# Helical recognition of the regulator SarZ

A phenylalanine, flanked by methionines and basic side chains, formed the most distinctive feature of this site on SarZ, a helix-turn-helix transcriptional regulator from Bacteroidales. A 63-residue minibinder lay against the site with two helices. All structures and outcomes described here were computed from models of the interface, and none was measured.

Target sequence: MEKIRENSMKGVNVDSLMRHVFKLWMRSKKQILDEFRLTGSQYEILSAIYHLNTYKKEIIQIDLSEETGIDPMTVSTILRNLEKNNMITRVRGTVNTRVIYIELTDKGKSLYSMASSKMLLCCNNLYRNIDERNFTAQLLVLSKELNKLNN

Starting binder: DRKIRRFLRRADTALLMMYEKVEEAASSSSSSSSASSAFDELFEFFLKQLSEFYKVLEEEKKQ

A model of the two together, with the target as the first chain:
């Protein structure tokens, strides 16, 4: 009787495989963003604006820093670039005219929608032949074991 | 739910920004060792995010 831990991984180290798969996964995300001429930070700022608008009508710069974890000065630089490219607008408040609100333009919404749709399509294709329920369960097990090692 | 969503977004943001630095190191370096080191840091950060995600998930269950 063979042990449950079979040698089906014949010469393949799981840790090395996970590292390699992670590299390919990151490359795929970057390649998609490159098609839209977006950096990762630009994409996540656009995403944050888009999704925060489902809860909150008026978004200010600090909301984006908190949502993305990007420092406020870097967020300011990204927003200036996005505004220059007509992806967002800065709208002065009507009640408090000293407050500047951030809004996506139609161009910004369209760009984010296309990029995020392609991201989603890529993920769907990736997992098409994977048992997602079991894979998720195994990732959560790994997450738990990693947490034990760090504590 | 908002805590989990924010955690995941912050992790994704950091991963993408770090990966861009890995690619910059690979394209500008005459030595592959600096790009390999940068990728090792990125992968270790990814593992740390997986570790922290378990903790975030457990905290949400206590509510």
């Amino acid at each position: 009787m063979e042990k449950i831990r079979e040698n089906s991984m014949k010469g393949v180290n799981v840790d090395s495989l996970m590292r390699h798969v992670f590299k390919l996964w990151m490359r795929s995300k970057k390649q998609i963003l490159d098609e839209f001429r977006l950096t990762g930070s630009q994409y996540e700022i656009l995403s944050a604006i888009y999704h925060l608008n489902t809860y909150k009508k008026e978004i200010i710069q600090i909301d984006l820093s908190e949502e993305t974890g990007i420092d406020p000065m870097t967020v300011s630089t990204i927003l200036r670039n996005l505004e220059k490219n007509n992806m967002i607008t800065r709208v002065r408040g009507t009640v408090n005219t000293r407050v500047i609100y951030i809004e996506l333009t139609d161009k910004g919404k369209s760009l984010y929608s296309m990029a995020s749709s392609k991201m989603l399509l890529c993920c769907n294709n990736l997992y098409r032949n994977i048992d997602e329920r079991n894979f998720t369960a195994q990732l959560l097990v790994l997450s738990k074991e990693l947490n034990k090692l760090n504590n | 739910d908002r805590k989990i969503r924010r955690f995941l977004r912050r992790a994704d943001t950091a991963l993408l920004m770090m990966y861009e630095k890995v690619e910059e190191a690979a394209s500008s370096s005459s030595s592959s060792s600096s790009a390999s080191s940068a990728f090792d840091e990125l992968f270790e950060f990814f593992l740390k995010q997986l570790s922290e995600f378990y903790k975030v998930l457990e905290e949400e269950k206590k509510q």

That phenylalanine was the target's F22. The binder's first helix ran past it from an acidic patch around target E44 and E67, while the second reached the target's C-terminal helix. Each step made several substitutions in the reference, the best binder so far, and they were carried forward only if the result surpassed it.

## The aromatic patch and the C-terminal helix

The first step combined L15K, Y19L and F46Y. Binder L15 had rested on target F22 and M26, Y19 on M26, R27 and K30, and F46 on F22. Predicted binding was reduced. K15 lost M26 and L19 lost R27, while Y46 stayed on F22. A charged lysine probably suited this nonpolar patch poorly, though its effect was not isolated.

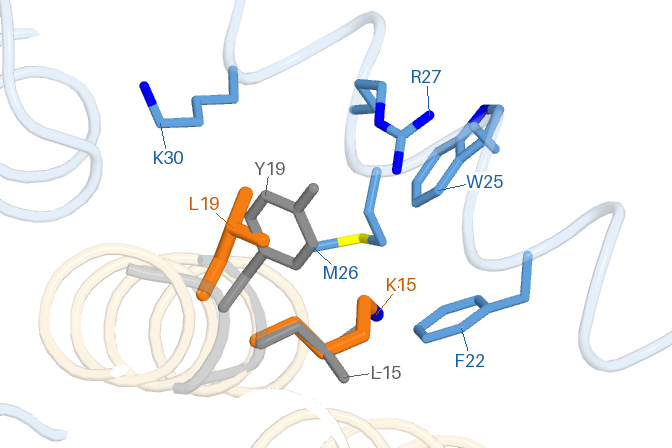
Binder Y19L and L15K near target F22, M26, R27 and K30, with old side chains gray, new ones orange and target residues blue. These views use one predicted model apiece and draw its polar contacts as dashes; the text goes by what most predictions agree on, which may be fewer bonds.

Next came M17F and S51F. Binder M17 had lain against target S41 and I70, while S51 touched L146 and hydrogen-bonded to N147 and N150. The calculation strongly disfavored the pair. F17 only grazed S41, and F51 met N147 without the hydrogen bonds, suggesting that rigid rings fitted one or both sites badly.

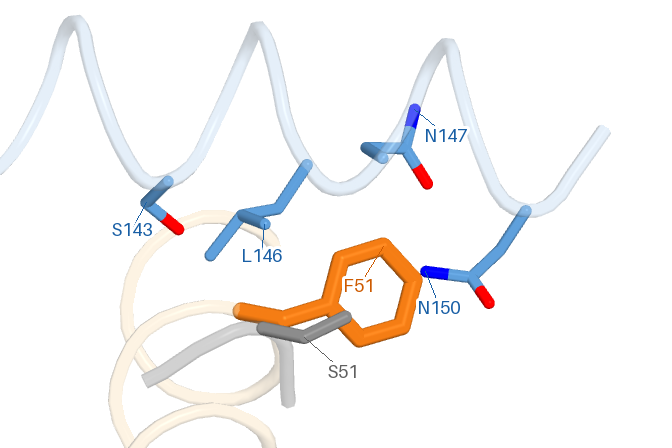
Binder S51F beside target L146, N147 and N150.

Step three introduced R10Y, F39L and L47Y. Binder R10 had hydrogen-bonded to the backbone of target E66 and touched T68 and G69; F39 had covered R19, F22 and K23, and L47 had met L146. Predicted binding was much weaker. Y10 kept only G69 and L39 only K23. These losses apparently outweighed the added reach of Y47 to target M18 and L142.

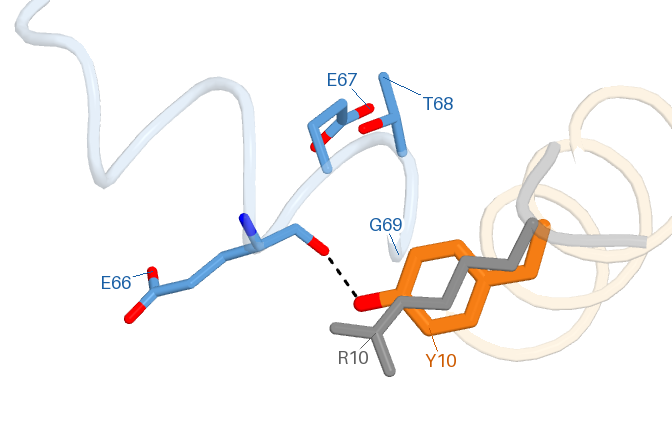
Binder R10Y beside target E66, T68 and G69.

R5S and Y54Q followed. Binder R5 had engaged target Y55 and formed a salt bridge with E67, and Y54 had lain along S143, K144 and N147. Predicted binding was essentially unchanged. S5 made no lasting contact, but binder R2 paired with E67, perhaps compensating. Q54 kept the same neighbors as the tyrosine, so a ring seemed unnecessary there.

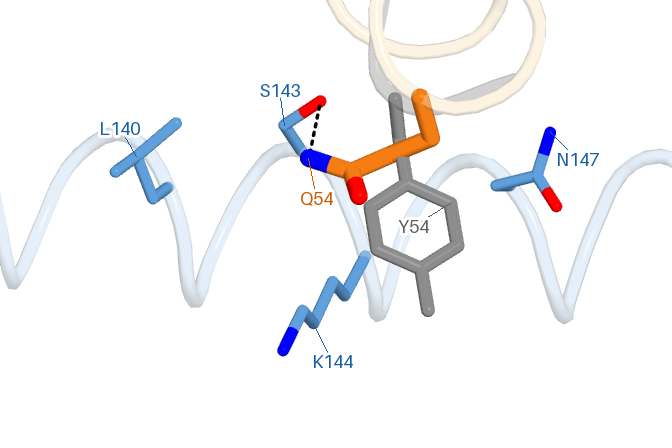
Binder Y54Q beside target S143, K144 and N147.

## The acidic patch and the nonpolar center

The fifth step joined R6H, R10T and S51H. Binder R6 had paired with target E67, R10 with the E66 backbone, and S51 with N147 and N150. This design was far inferior by the score. H6 and T10 hardly reached the target, although H51 made hydrogen bonds to L146 and N147. Removing two positive charges from an acidic surface was a plausible cause.

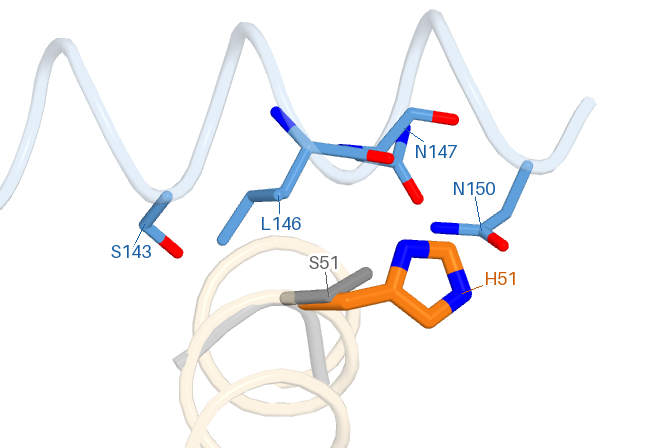
Binder S51H beside target L146, N147 and N150.

Of the positions changed by I4V, S36E and L42F, only binder L42 had held a steady contact, with target F22. The calculation disfavored the combination. V4 and E36 stayed clear, and F42 added M26, but binder R9 lost its hold on target E44, S47 and A48. The larger ring may have shifted the binder's seating.

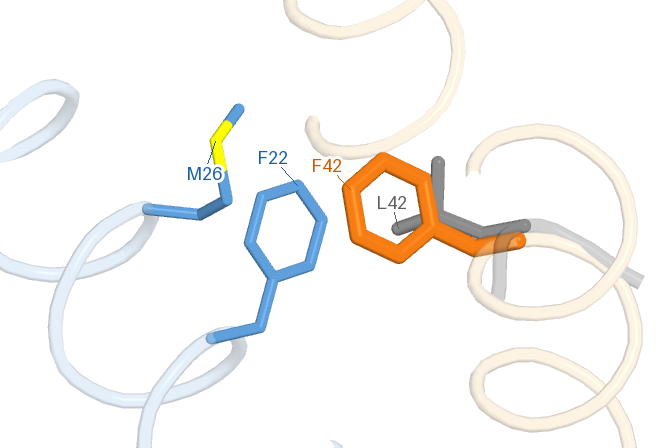
Binder L42F against target F22 and M26.

E23Y and F43M altered both helices. Binder E23 had formed a salt bridge with target K30, close to the like-charged D34, and F43 had covered M18, R19 and F22. Predicted binding fell. Y23 touched K30 without the charge pairing, and M43 kept the same partners. Either the lost salt bridge or the lost aromatic face could have been responsible.

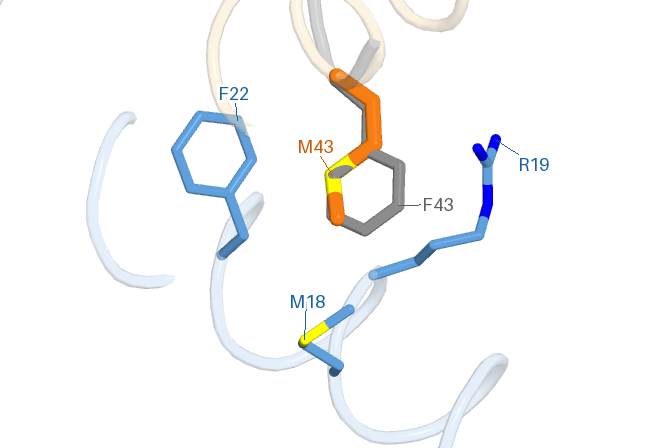
Binder F43M against target M18, R19 and F22.

Step eight tried L50F and K55E. Binder L50 had touched target L146 and bonded through its backbone to S143, while K55 only brushed N147 and N151. The calculation showed no clear preference. F50 reached L139 and E55 hydrogen-bonded to N147, but hydrogen bonds from binder S51 and Y54 were lost, so gains and losses may have cancelled.

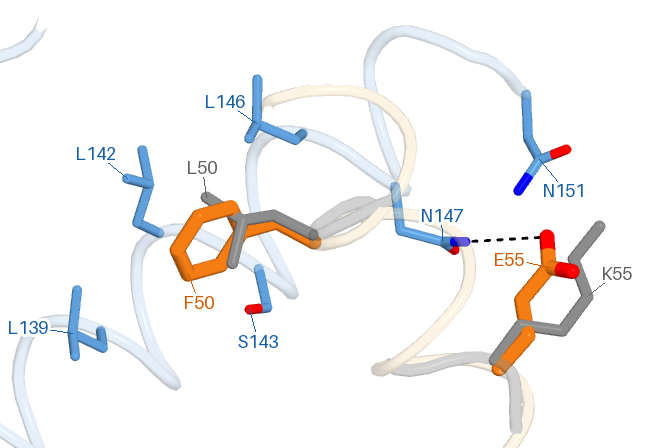
Binder L50F and K55E near target L139, S143, L146 and N147.

## The loop and the basic flank

R10H and Y19V replaced the binder arginine at the target's E66–G69 turn and the tyrosine over M26, R27 and K30. Predicted binding dropped sharply. H10 still hydrogen-bonded to the target backbone, but V19 lost R27, and binder R9 slipped from E44, S47 and A48. As with the earlier replacements of R10, its length and charge may have been missed.

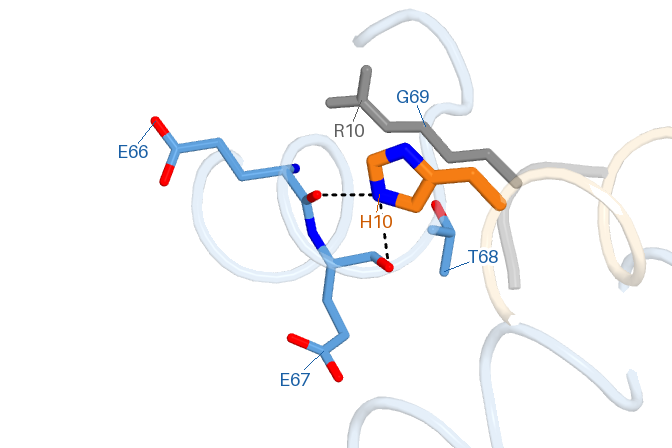
Binder R10H beside target E66, E67, T68 and G69.

The tenth step made R5G, Y19H and F46E, at binder positions that had touched target Y55 and E67, the M26–K30 stretch, and F22, respectively. It was heavily disfavored by the calculation. No reliable bound arrangement emerged, so contacts could not explain the result. A carboxylate against F22 and a helix-loosening glycine were both possible liabilities.

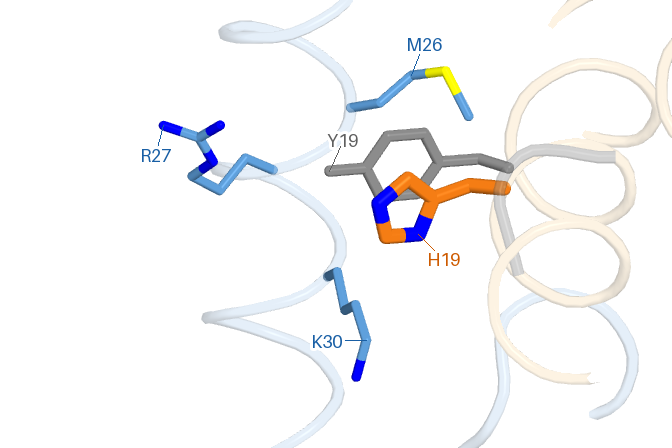
Binder Y19H with target M26, R27 and K30.

T13I was paired with L15H. Binder T13 had sat against target E44 and I70, and L15 against F22 and M26. The result was inferior by the score. I13 added T68, but H15 lost F22, and binder R9 let go of E44 and S47. Like lysine before it, histidine seemed unable to span the nonpolar patch as leucine had.

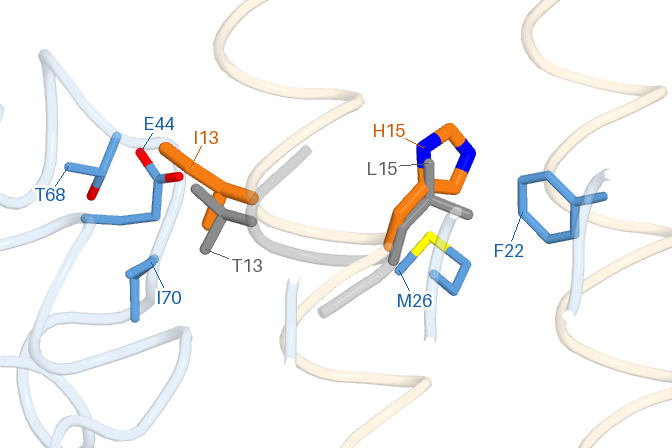
Binder T13I and L15H near target F22, M26, E44, T68 and I70.

In step twelve, R5E reversed a binder charge beside target Y55 and E67, and L47Q made the residue on target L146 polar. Predicted binding hardly moved. E5 kept a hydrogen bond to Y55 without the salt bridge, and Q47 merely skimmed D15 and L146. Neither original side chain appeared essential.

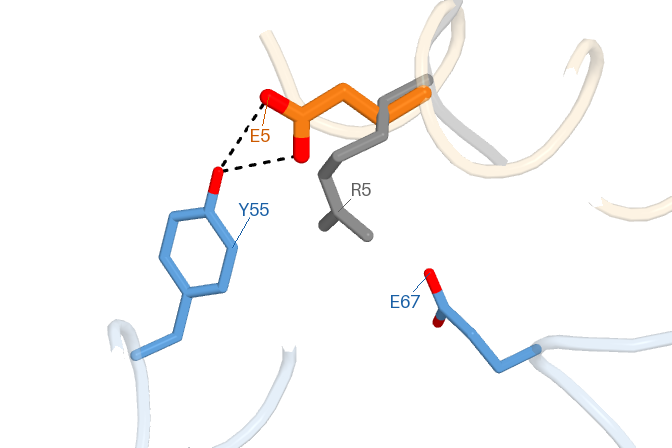
Binder R5E beside target Y55 and E67.

F43T and F46M removed two binder rings from target F22; F43 had also touched M18 and R19. Predicted binding was weaker. Both replacements still met F22, but T43 lost M18, and binder F39 and D40 lost R19. Smaller or more flexible side chains probably supported this cluster less well.

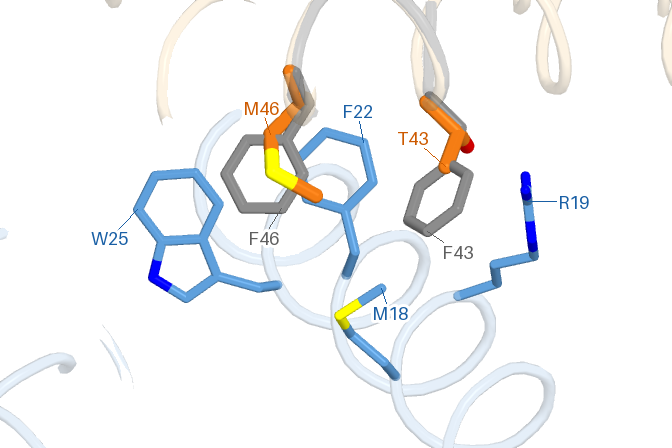
Binder F43T and F46M near target M18, R19 and F22.

Larger rings entered with R6W and L15F, where binder R6 had paired with target E67 and L15 had bridged F22 and M26. The design proved far inferior by the score. W6 scarcely met E67, and F15 kept only M26. The salt bridge was a likely loss, and hydrophobicity alone seemed insufficient to reproduce the leucine's fit.

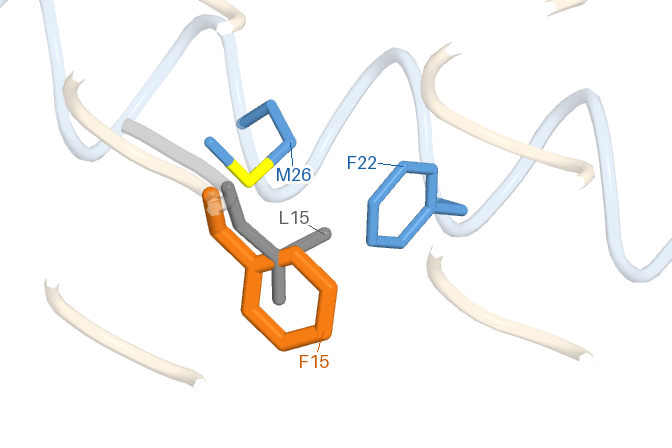
Binder L15F beside target F22 and M26.

## The groove and its edges

Step fifteen combined R9L and L47M. Binder R9 had formed salt bridges with target E44 and E67 and touched S47, A48 and T68; L47 had rested on L146. Predicted binding remained about the same. L9 kept nonpolar contact with A48 and E67, and M47 added M18. That packing may have offset the lost salt bridges, which seemed less necessary than they looked.

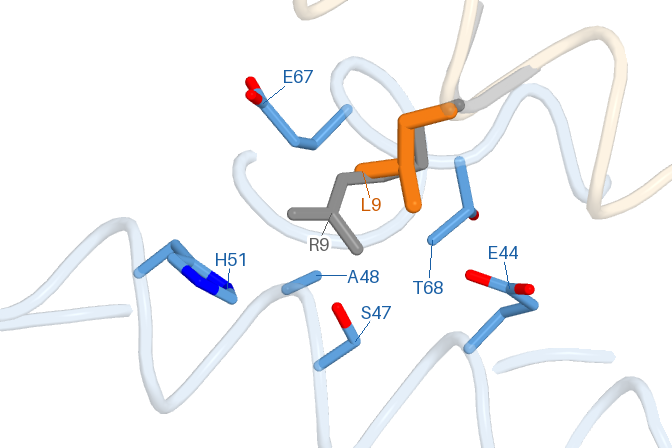
Binder R9L near target E44, S47, A48 and E67.

E20L, E23R and F39E redistributed charge. Binder E20 had touched target K30 and T39 and bonded to the G40 backbone, E23 had paired with K30, and F39 had covered R19, F22 and K23. Predicted binding was greatly reduced. L20 nearly lost contact, R23 paired with D34 but crowded the positive K30, and E39 paired with K23 but left F22. The new salt bridges apparently could not repay those losses.

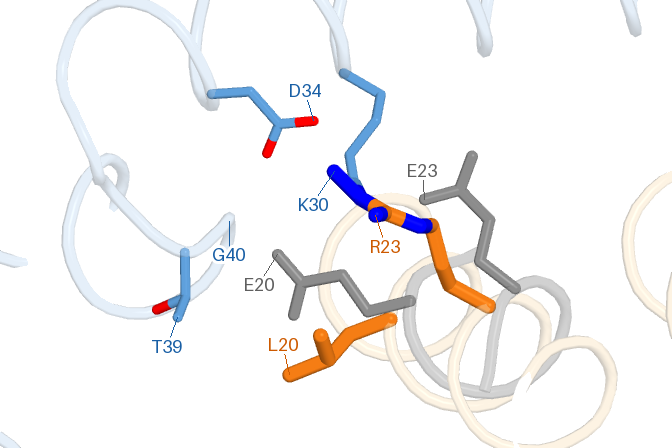
Binder E20L and E23R near target K30, D34, T39 and G40.

S36E was then tried with S51G. Binder S36 had made no steady contact, whereas S51 had touched target L146 and hydrogen-bonded to N147 and N150. The calculation favored the pair, which became the reference. E36 lightly touched K23 and G51 made only glancing contacts, while binder L50 gained packing on L142 and S143. Glycine may have let the helices settle closer, consistent with the poor showing of rings at position 51, although E36 could also have contributed.

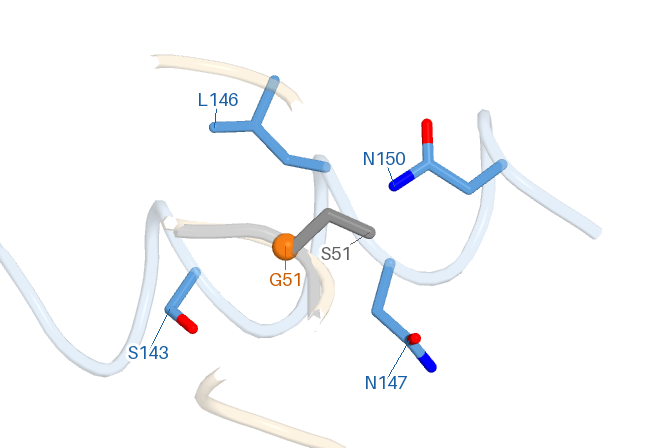
Binder S51G beside target S143, L146, N147 and N150.

On that background came D12T, L16W and S34E. Binder D12 had sat near the like-charged target E44, L16 had touched K29, L33 and G40, and S34 had no lasting partner. Predicted binding improved, and this design became the reference. T12 lay against E44, W16 extended the leucine's contacts to M26, K30 and E44, and E34 remained free. Relief of repulsion and a better-filled groove were both likely, but their shares could not be separated.

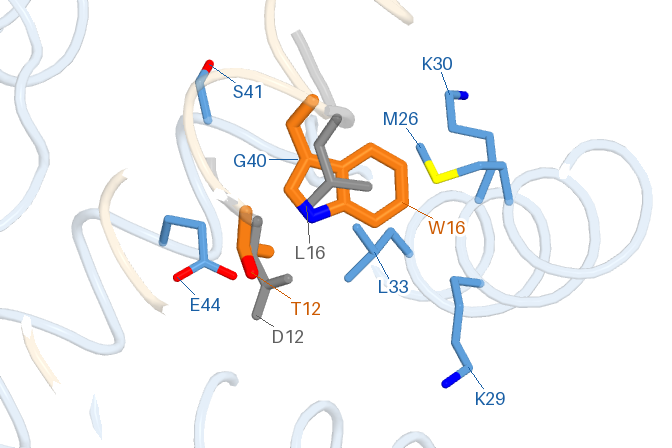
Binder L16W and D12T near target M26, K29, K30, L33, G40 and E44.

R2Y and F43Y changed binder R2, which then lacked a steady partner, and F43, which covered target M18, R19 and F22. Predicted binding was effectively unchanged. Y2 just reached E67, and Y43 preserved the phenylalanine's contacts. Given the earlier methionine and threonine variants, the ring seemed to be what mattered at position 43.

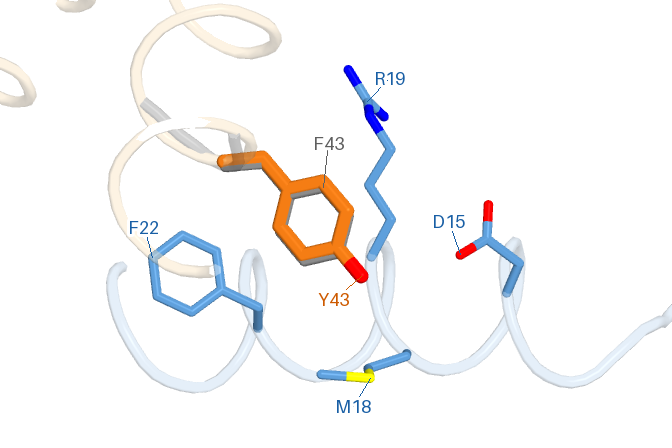
Binder F43Y near target M18, R19 and F22.

## The interface as a whole

The best design came from step eighteen and carried D12T, L16W, S34E, S36E and S51G. It was superior to the start by the score, and its interface was confidently predicted. In this model, binder E36 formed salt bridges with target R19 and K23.

Final binder: DRKIRRFLRRATTALWMMYEKVEEAASSSSSSSEAESAFDELFEFFLKQLGEFYKVLEEEKKQ

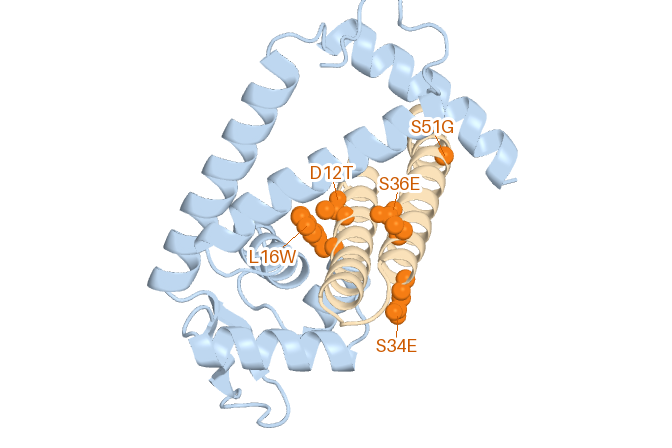
The final complex, with the target pale blue, the binder pale orange and side chains that differ from the start as orange spheres.

The predictions favored a nonpolar cover over target F22, built from binder F39, L42, F46 and an aromatic ring at 43. They also favored keeping L15 and Y19 beside it, and placing tryptophan at 16 in the groove between target M26, L33 and G40. Toward the acidic patch, the preferred binder had arginines at 6 and 10 and a neutral residue at 12. Toward the basic flank, it had E20, E23, E36 and D40. Against the target's C-terminal helix, it had a hydrophobic residue at 50 and glycine at 51.

Binder positions 5, 9, 47 and 54 tolerated some replacements. The calculation disfavored designs with rings at 51, without R6 or R10, or with charged or smaller side chains in the cover over F22. Because substitutions always came in groups, each of these preferences remained an inference.